Reading a Minibinder Interface on an HPt Domain

The target is an HPt domain-containing protein from Pseudomonadota: MPTTPPPPPINRHWVLEQIGDDEDLLREIAAVFMLDSPDLRQRLADCLSSGDAAALHATAHCAKSAVGNFGSPLAVAAAVALEEAAKTGDTAALPALTTQLCSALLSVEEALQREVLNP

The starting design is a 70-residue minibinder: VRARELRSRIQGVQKFIFGYFAVKRKYEAAMAAGRYGEAREHKEELDRNAETYQEKLRELRRLIRQLEAL

Backbone model:
């Protein structure tokens, strides 16, 4: 992005604005994500290796909802891209897009640990 | 199956919570802009949902504990 910096993995300030600056609520929502995200990453890998595009689509859709709470445009875009490729049967794109989404989920996990849960 | 059900319920609870705060932001913006009739309508909606919002916070905490126990 030559005119703007890339967005961060999460936007803590934005999330707090969405929830009335409730720091305890932010920690609770982040805790949900930390419990969910490793399972989502495993399911994405399993769905890809089994060739189950419908399950891959459904799992990408869940990931999209999960990251949307944190001001995570790169992670949302990765989830949307995988969701669309699985829906339209673009099987050649699925391995790279799945890797991309898993990496984005890890980045959100790491940022939540650093900025919210273990600052 | 159990974990999937909990995650789905948590997602719905979170959606309600974020929706409640979306209305709160509309209230604050209307107040800042002097649109007091619009602000009153948003305030009434917040007041109607205040107890449900508190119930959703308690439900979220309970669901998180259930998920952690799996």
């Amino acid at each position: 992005m030559p005119t703007t910096p890339p967005p961060p993995p999460i936007n803590r300030h934005w999330v707090l604005e969405q929830i009335g600056d409730d720091e305890d609520l932010l920690r609770e929502i982040a805790a949900v994500f930390m419990l969910d995200s490793p399972d989502l990453r495993q399911r994405l890998a399993d769905c890809l290796s089994s060739g189950d595009a419908a399950a891959l689509h459904a799992t990408a859709h869940c990931a999209k909802s999960a990251v949307g709470n944190f001001g995570s445009p790169l992670a949302v875009a990765a989830a949307v891209a995988l969701e669309e490729a699985a829906k339209t049967g673009d099987t050649a794109a699925l391995p790279a897009l799945t890797t991309q989404l898993c990496s984005a989920l890890l980045s959100v996990e790491e940022a939540l640990q650093r900025e919210v849960l273990n600052p | 199956v159990r974990a999937r059900e909990l995650r789905s319920r948590i997602q719905g609870v979170q959606k309600f919570i974020f929706g409640y705060f979306a209305v709160k932001r509309k209230y604050e913006a209307a107040m800042a802009a002097g649109r007091y009739g619009e602000a009153r309508e948003h305030k009434e909606e917040l007041d109607r949902n205040a107890e449900t919002y508190q119930e959703k916070l308690r439900e979220l905490r309970r669901l998180i504990r259930q998920l952690e126990a799996l």

The site lies mostly on the target's helices. Ile19, Leu25, Ile29, Val32 and Leu35 form a hydrophobic strip, bordered by the polar Gln18, Ser65 and Asn69 and the charged Glu28, Asp36, Asp39 and Arg43. The binder lays two helices against it.

All structures here are modeled, so read every effect on binding as a prediction, not a measurement. Each mutation is in the binder, and each mutant is built from and compared with the incumbent, the best design so far.

What happens when Phe18 goes to Val and Arg25 to Gln? In the first helix, the ring lies against target Gln18, Ile19, Ile29 and Asn69, and the arginine hydrogen-bonds to target Gln18. The mutant is predicted to bind worse, and cannot be placed reliably on the target. Valine may be too small to replace the ring, though the arginine could matter too.

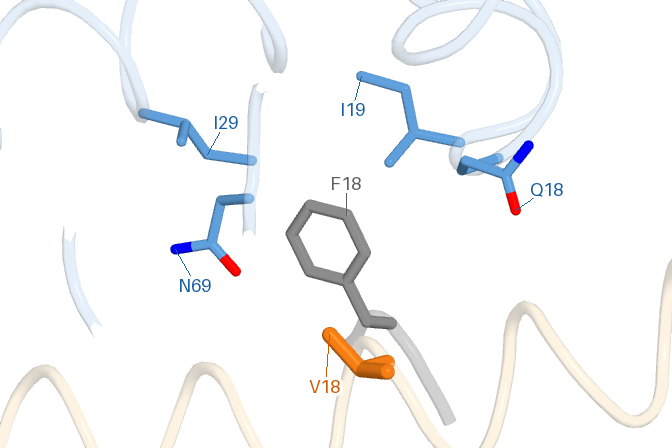
Phe18 to Val, overlaid on the incumbent's pose, with the old side chain gray, the new one orange, and target Gln18, Ile19, Ile29 and Asn69 blue. Here and below, any dashes link polar atoms that lie close in one sampled model; the discussion ignores those that don't recur across predictions.

How about Arg7 to Tyr with Arg25 to Ser? Arg7, also in the first helix, forms salt bridges with target Asp36 and Asp39 near the like-charged Arg43, while Arg25 holds target Gln18. Predicted binding is about the same, and the incumbent stays. The tyrosine rests on target Leu35, and the serine has no lasting partner. New packing and less repulsion may offset the lost polar bonds.

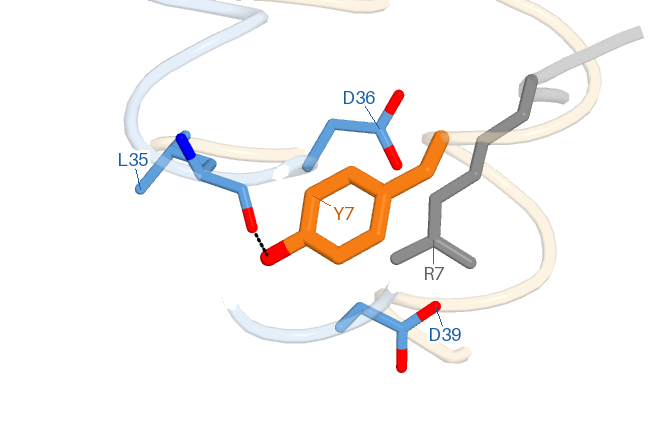
Arg7 to Tyr, with target Leu35, Asp36 and Asp39.

What do Gln14 to Leu and Leu60 to Phe do together? Gln14 grazes target Ile29, Val32 and Asn69, and Leu60, in the second helix, grazes target Leu25, Glu28 and Val32. The result is a predicted gain, and both mutations are carried forward. Leu14 settles against target Ile29, while Phe60 covers target Leu25, Glu28, Ile29 and Val32. The pair probably buries the hydrophobic strip more fully.

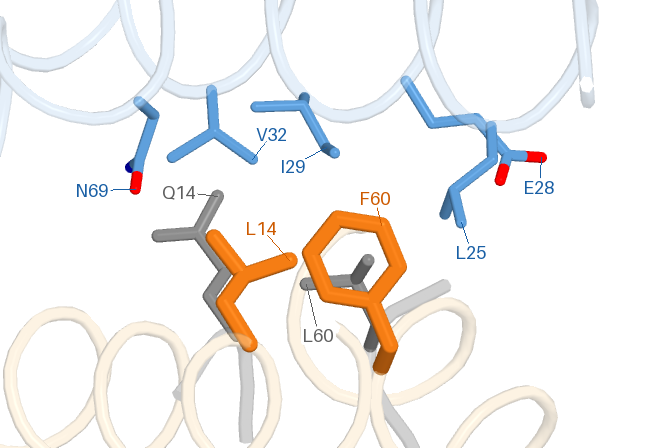
Leu60 to Phe and Gln14 to Leu, with target Leu25, Glu28, Ile29, Val32 and Asn69.

Leu14 now touches target Ile29, and Arg61 in the second helix forms a salt bridge with target Glu28. What follows from Leu14 to Ala and Arg61 to Ala? A large predicted loss, with no dependable bound arrangement. Alanine probably supplies neither the packing nor the charge pairing, but the two costs cannot be separated.

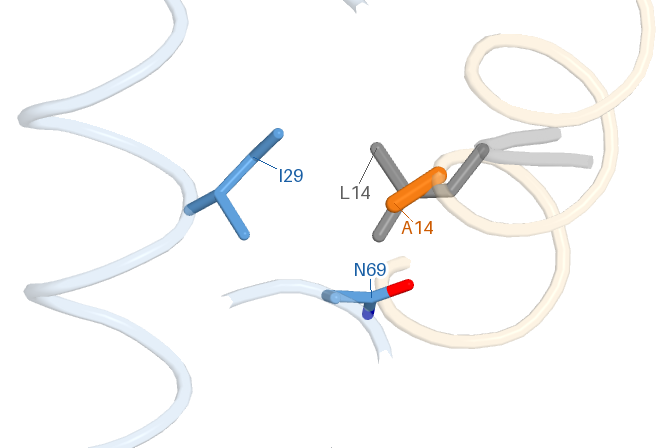
Leu14 to Ala, with target Ile29 and Asn69.

What of Val1 to Ser with Ile64 to Ala? Val1, at the chain's tip, has no regular partner, and Ile64 leans from the second helix onto target Glu28 and Val32. This mutant is predicted to bind far better and becomes the incumbent. Ala64 only brushes target Val32, and Ser1 remains free. Elsewhere, binder Gln11 gains a hydrogen bond to target Asn69, and binder Phe18 trades target Ile29 for Trp14. Less bulk may let the helices settle differently, though the contacts do not explain so large a gain.

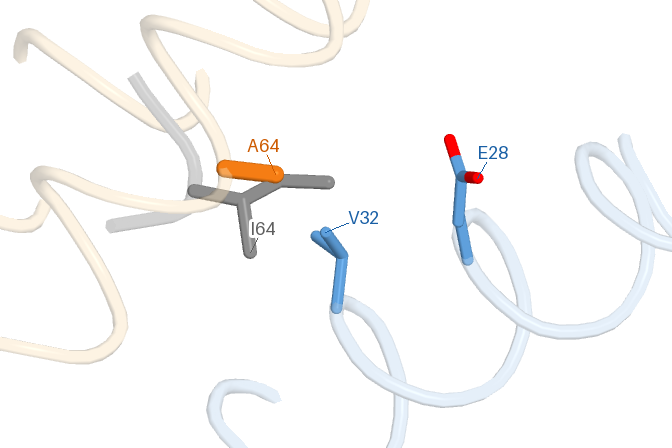
Ile64 to Ala, with target Glu28 and Val32.

How do two isomer swaps fare, Ile17 to Leu and Leu67 to Ile? Ile17 skims target Gln18, Ile19 and Leu25, and Leu67, late in the second helix, skims target Val32 and Leu35. The pair is computed to be strongly unfavorable. Leu17 makes no lasting contact, Ile67 sits on target Leu35, and binder Phe18 leaves target Trp14. Altered branching may disturb the fit, but the size of the loss is unexplained.

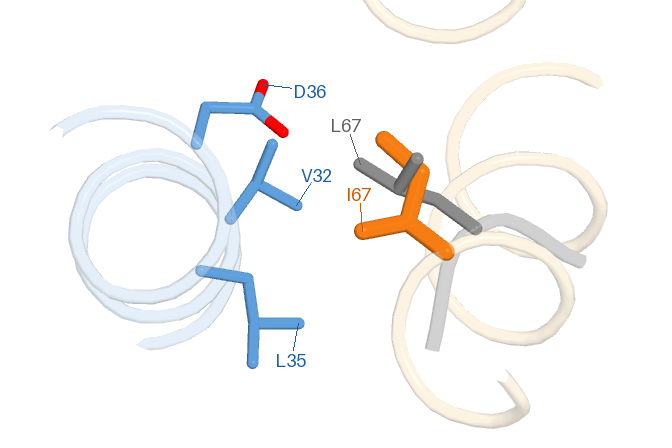
Leu67 to Ile, with target Val32, Leu35 and Asp36.

Early in the first helix, Arg4 lies against target Arg43, while Arg25 hydrogen-bonds to target Gln18 and the Glu17 backbone. What would you expect from Arg4 to Leu and Arg25 to Lys? They are predicted to diminish binding greatly. Both new side chains hardly reach those partners, and binder Phe18 shifts from target Trp14 to Ile29. Lost hydrogen bonds may contribute, although serine at 25 was tolerated in an earlier pairing.

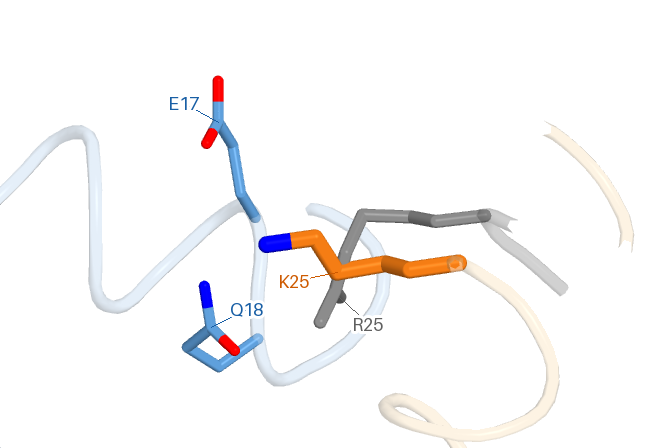
Arg25 to Lys, with target Glu17 and Gln18.

What if Arg61 goes to Trp and Glu68 to Trp? These second-helix residues pair with target Glu28 and rest on target Leu35, respectively. The mutant is predicted to bind far worse, and its position on the target is uncertain. Losing the salt bridge or crowding the interface with bulky rings could each be responsible.

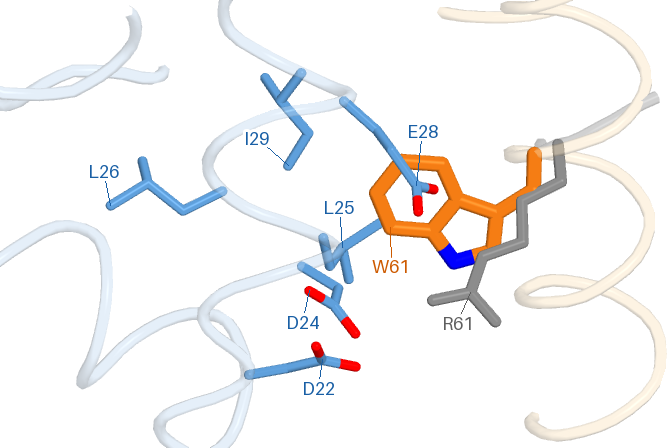
Arg61 to Trp, overlaid on the incumbent's pose, near target Asp22, Leu25, Glu28 and Ile29.

Where do Leu14 to Lys and Leu67 to Ala lead? Leu14 meets target Ile29, and Leu67 lightly contacts target Val32 and Leu35. The predicted loss is large. Lys14 hydrogen-bonds to target Asn69 and the backbone of Ser65 and Ala66, while binder Gln11 loses its own bond to Asn69. Ala67 just reaches target Leu35. The new bonds probably cannot repay the cost of putting a charge beside the hydrophobic strip, though the alanine may share the blame.

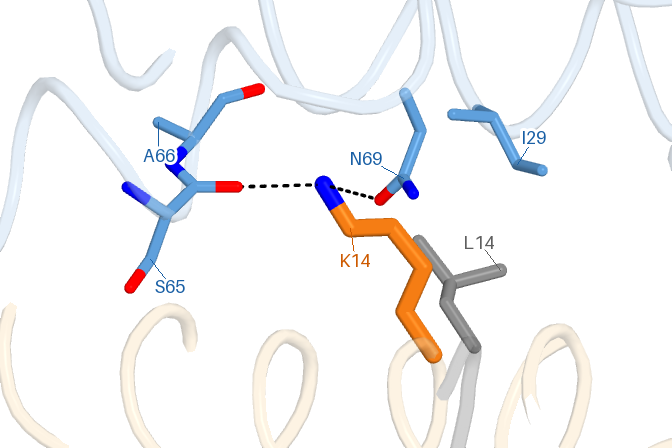
Leu14 to Lys, with target Ile29, Ser65, Ala66 and Asn69.

And Phe18 to Tyr with Glu68 to Asp? The ring contacts target Trp14, Gln18, Ile19 and Asn69, and the glutamate contacts target Leu35. The computed effect is neutral, so neither is kept. Tyr18 gives up target Trp14 but hydrogen-bonds to the target's Asn69 backbone, and Asp68 stays on Leu35. Both substitutions seem to preserve the essential chemistry.

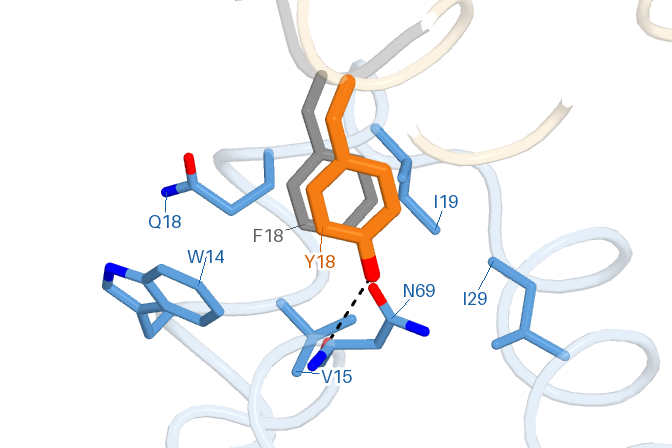
Phe18 to Tyr, with target Trp14, Gln18, Ile19 and Asn69.

What comes of Arg7 to Val and Phe21 to Gly? Arg7 bridges to target Asp36 near Arg43, and Phe21, further along the first helix, covers target Gln18, Ile19 and Gly20. The pair is predicted to boost binding, giving a new incumbent. Val7 rests on target Asp36, and Gly21 scarcely meets target Gln18. Binder Arg4 now forms salt bridges with target Asp36 and Asp39, and binder Arg25 lies against target Glu17. One arginine may have made room for a better-placed one, though neither mutation is tested alone.

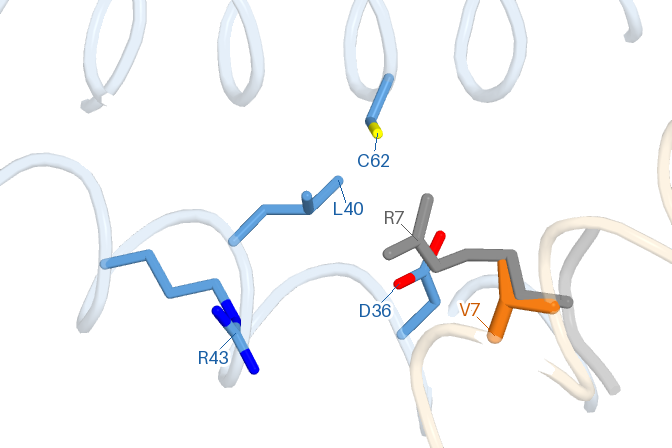
Arg7 to Val, with target Asp36, Leu40, Arg43 and Cys62.

Gln11 touches target Ser65 and hydrogen-bonds to Asn69, while Phe18 nestles among target Trp14, Val15, Gln18, Ile19, Ile29 and Asn69. How do Gln11 to Leu and Phe18 to Ser turn out? They are computed to be highly unfavorable, leaving no trustworthy model of the complex. The likely reason is that serine cannot fill the ring's pocket and a leucine side chain cannot hydrogen-bond.

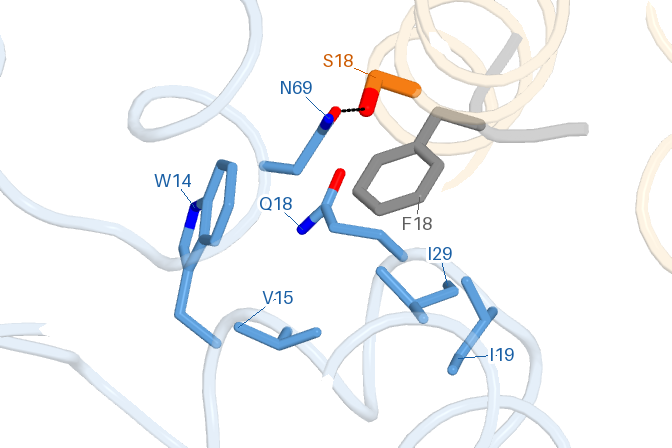
Phe18 to Ser, with target Trp14, Val15, Gln18, Ile19, Ile29 and Asn69.

What about Arg4 to Met with Phe18 to Tyr? Besides its salt bridges, Arg4 lies along target Leu40 and Arg43, and Phe18 occupies the pocket just described. Predicted binding hardly moves, and the incumbent remains. Met4 keeps only target Arg43. Tyr18 loses target Val15 and Ile29 but again bonds to the Asn69 backbone. The pocket appears to accept either ring, and the Arg4 salt bridges seem dispensable in this pairing.

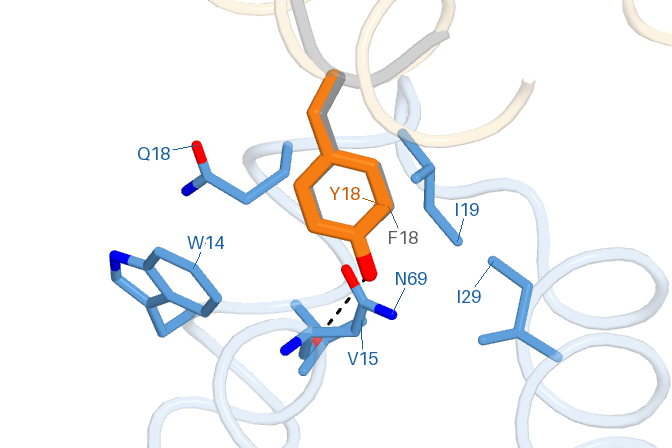
Phe18 to Tyr, with target Trp14, Val15, Gln18, Ile19, Ile29 and Asn69.

Val7 contacts target Asp36, and Arg40 in the second helix has no consistent target partner. What do Val7 to Leu and Arg40 to Glu bring? No appreciable predicted change, and neither is carried forward. Leu7 meets the same aspartate, and Glu40 stays out of the interface, which probably explains why reversing its charge is tolerated.

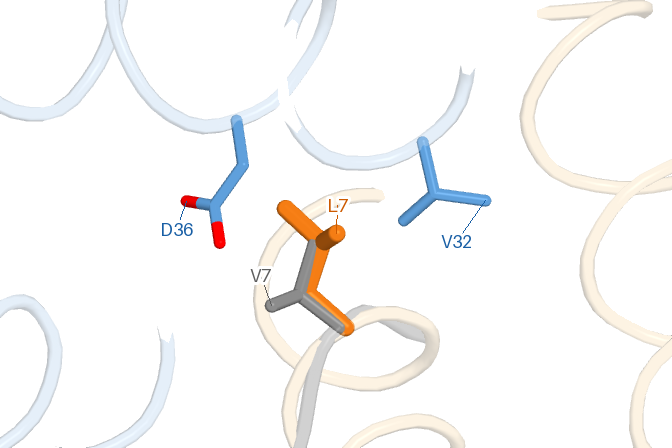
Val7 to Leu, with target Val32 and Asp36.

How does the design respond to Ile10 to Glu and Leu57 to Arg? From separate helices, Ile10 presses on target Val32 and Leu57 on target Leu25. It is predicted to bind much worse. Glu10 remains against Val32, Arg57 exchanges its packing for a salt bridge with target Asp22, and binder Gln11 parts from target Ser65. An added ion pair probably cannot make up for replacing the strip's hydrophobic cover with charges.

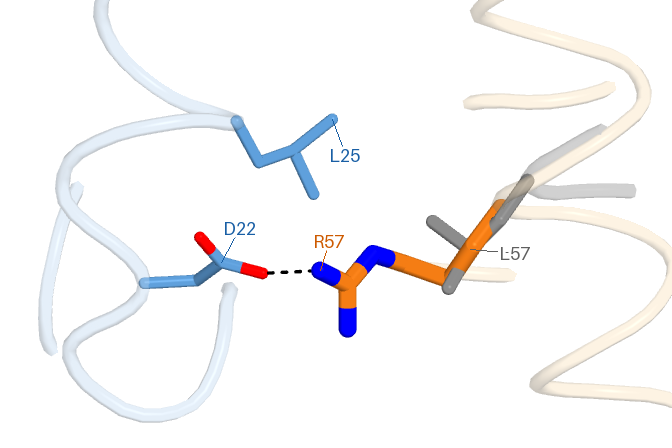
Leu57 to Arg, with target Asp22 and Leu25.

What is the effect of Phe18 to Asn and Arg61 to Gly? The ring fills the pocket by target Trp14 and Ile19, and the arginine pairs with target Glu28. The answer is a steep predicted loss, with no well-defined placement of the binder. Asparagine is probably too small and polar, while glycine removes the charge and may loosen the helix.

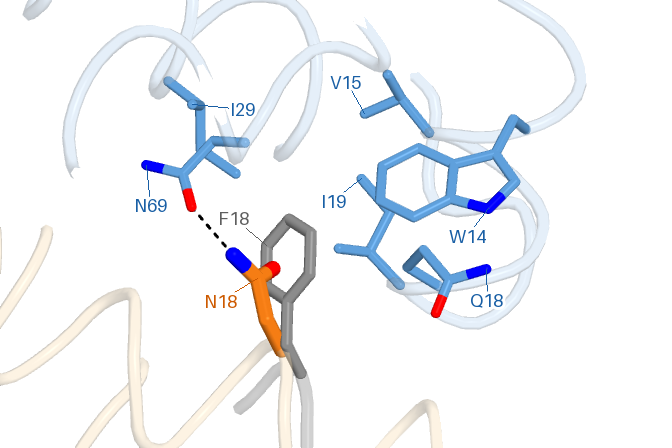
Phe18 to Asn, with target Trp14, Val15, Gln18, Ile19, Ile29 and Asn69.

What should we expect of Arg4 to Asn and Gln11 to Ser? Arg4 bridges to target Asp36 and Asp39, and Gln11 engages target Ser65 and Asn69. The pair is predicted to diminish binding. Asn4 only grazes target Asp39 and Arg43, as Ser11 does target Ser65. Both remain polar but seem too short to make the old bonds.

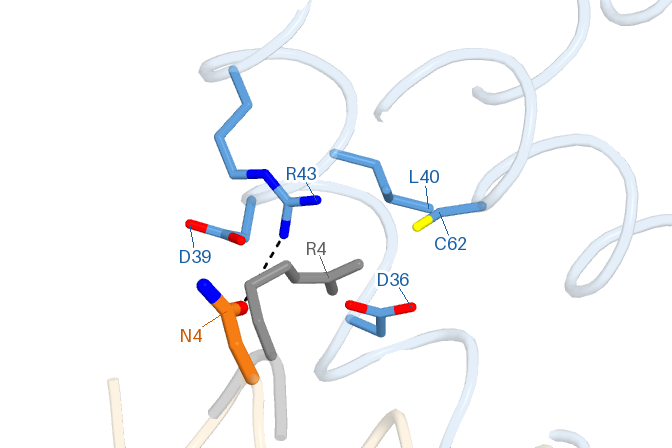
Arg4 to Asn, with target Asp36, Asp39, Leu40 and Arg43.

The best design in the series carries Val1 to Ser, Arg7 to Val, Gln14 to Leu, Phe21 to Gly, Leu60 to Phe and Ile64 to Ala. It is predicted to bind far better than the start, with a confidently modeled interface in which Ser1 also hydrogen-bonds to target Arg43.

Its sequence is: SRARELVSRIQGVLKFIFGYGAVKRKYEAAMAAGRYGEAREHKEELDRNAETYQEKLREFRRLARQLEAL

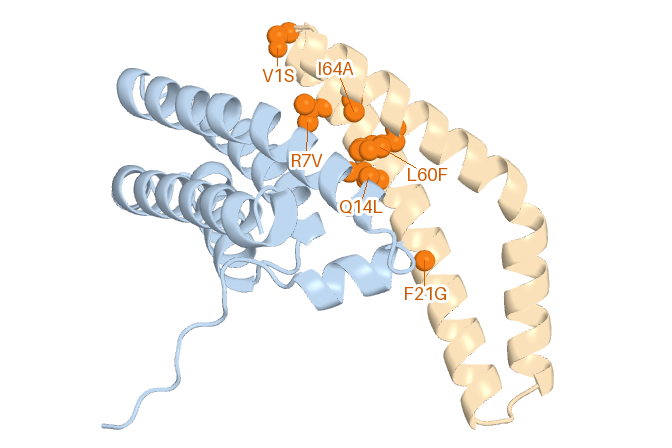
The final complex, with the target pale blue, the binder pale orange, and side chains that differ from the start as orange spheres.

So what does this target want from a binder? The predictions favor an aromatic ring, Phe or Tyr, at binder position 18, beside target Trp14 and Ile19. They also favor hydrophobic cover over target Leu25, Ile29 and Val32, supplied by binder Ile10, Leu14, Leu57 and Phe60. Around that core they favor long polar side chains: Gln11 for target Asn69, Arg61 for target Glu28 and, less certainly, Arg4 for target Asp36 and Asp39 and Arg25 for target Gln18. Val or Leu serves at 7, and positions 21 and 64 can be small.

Because the mutations come in pairs, advice on any one position is an inference. With that caution, the predictions argue against small residues at 18, charges at 10, 14 or 57, and giving up Arg61. They also warn against trading core packing for a new hydrogen bond or salt bridge.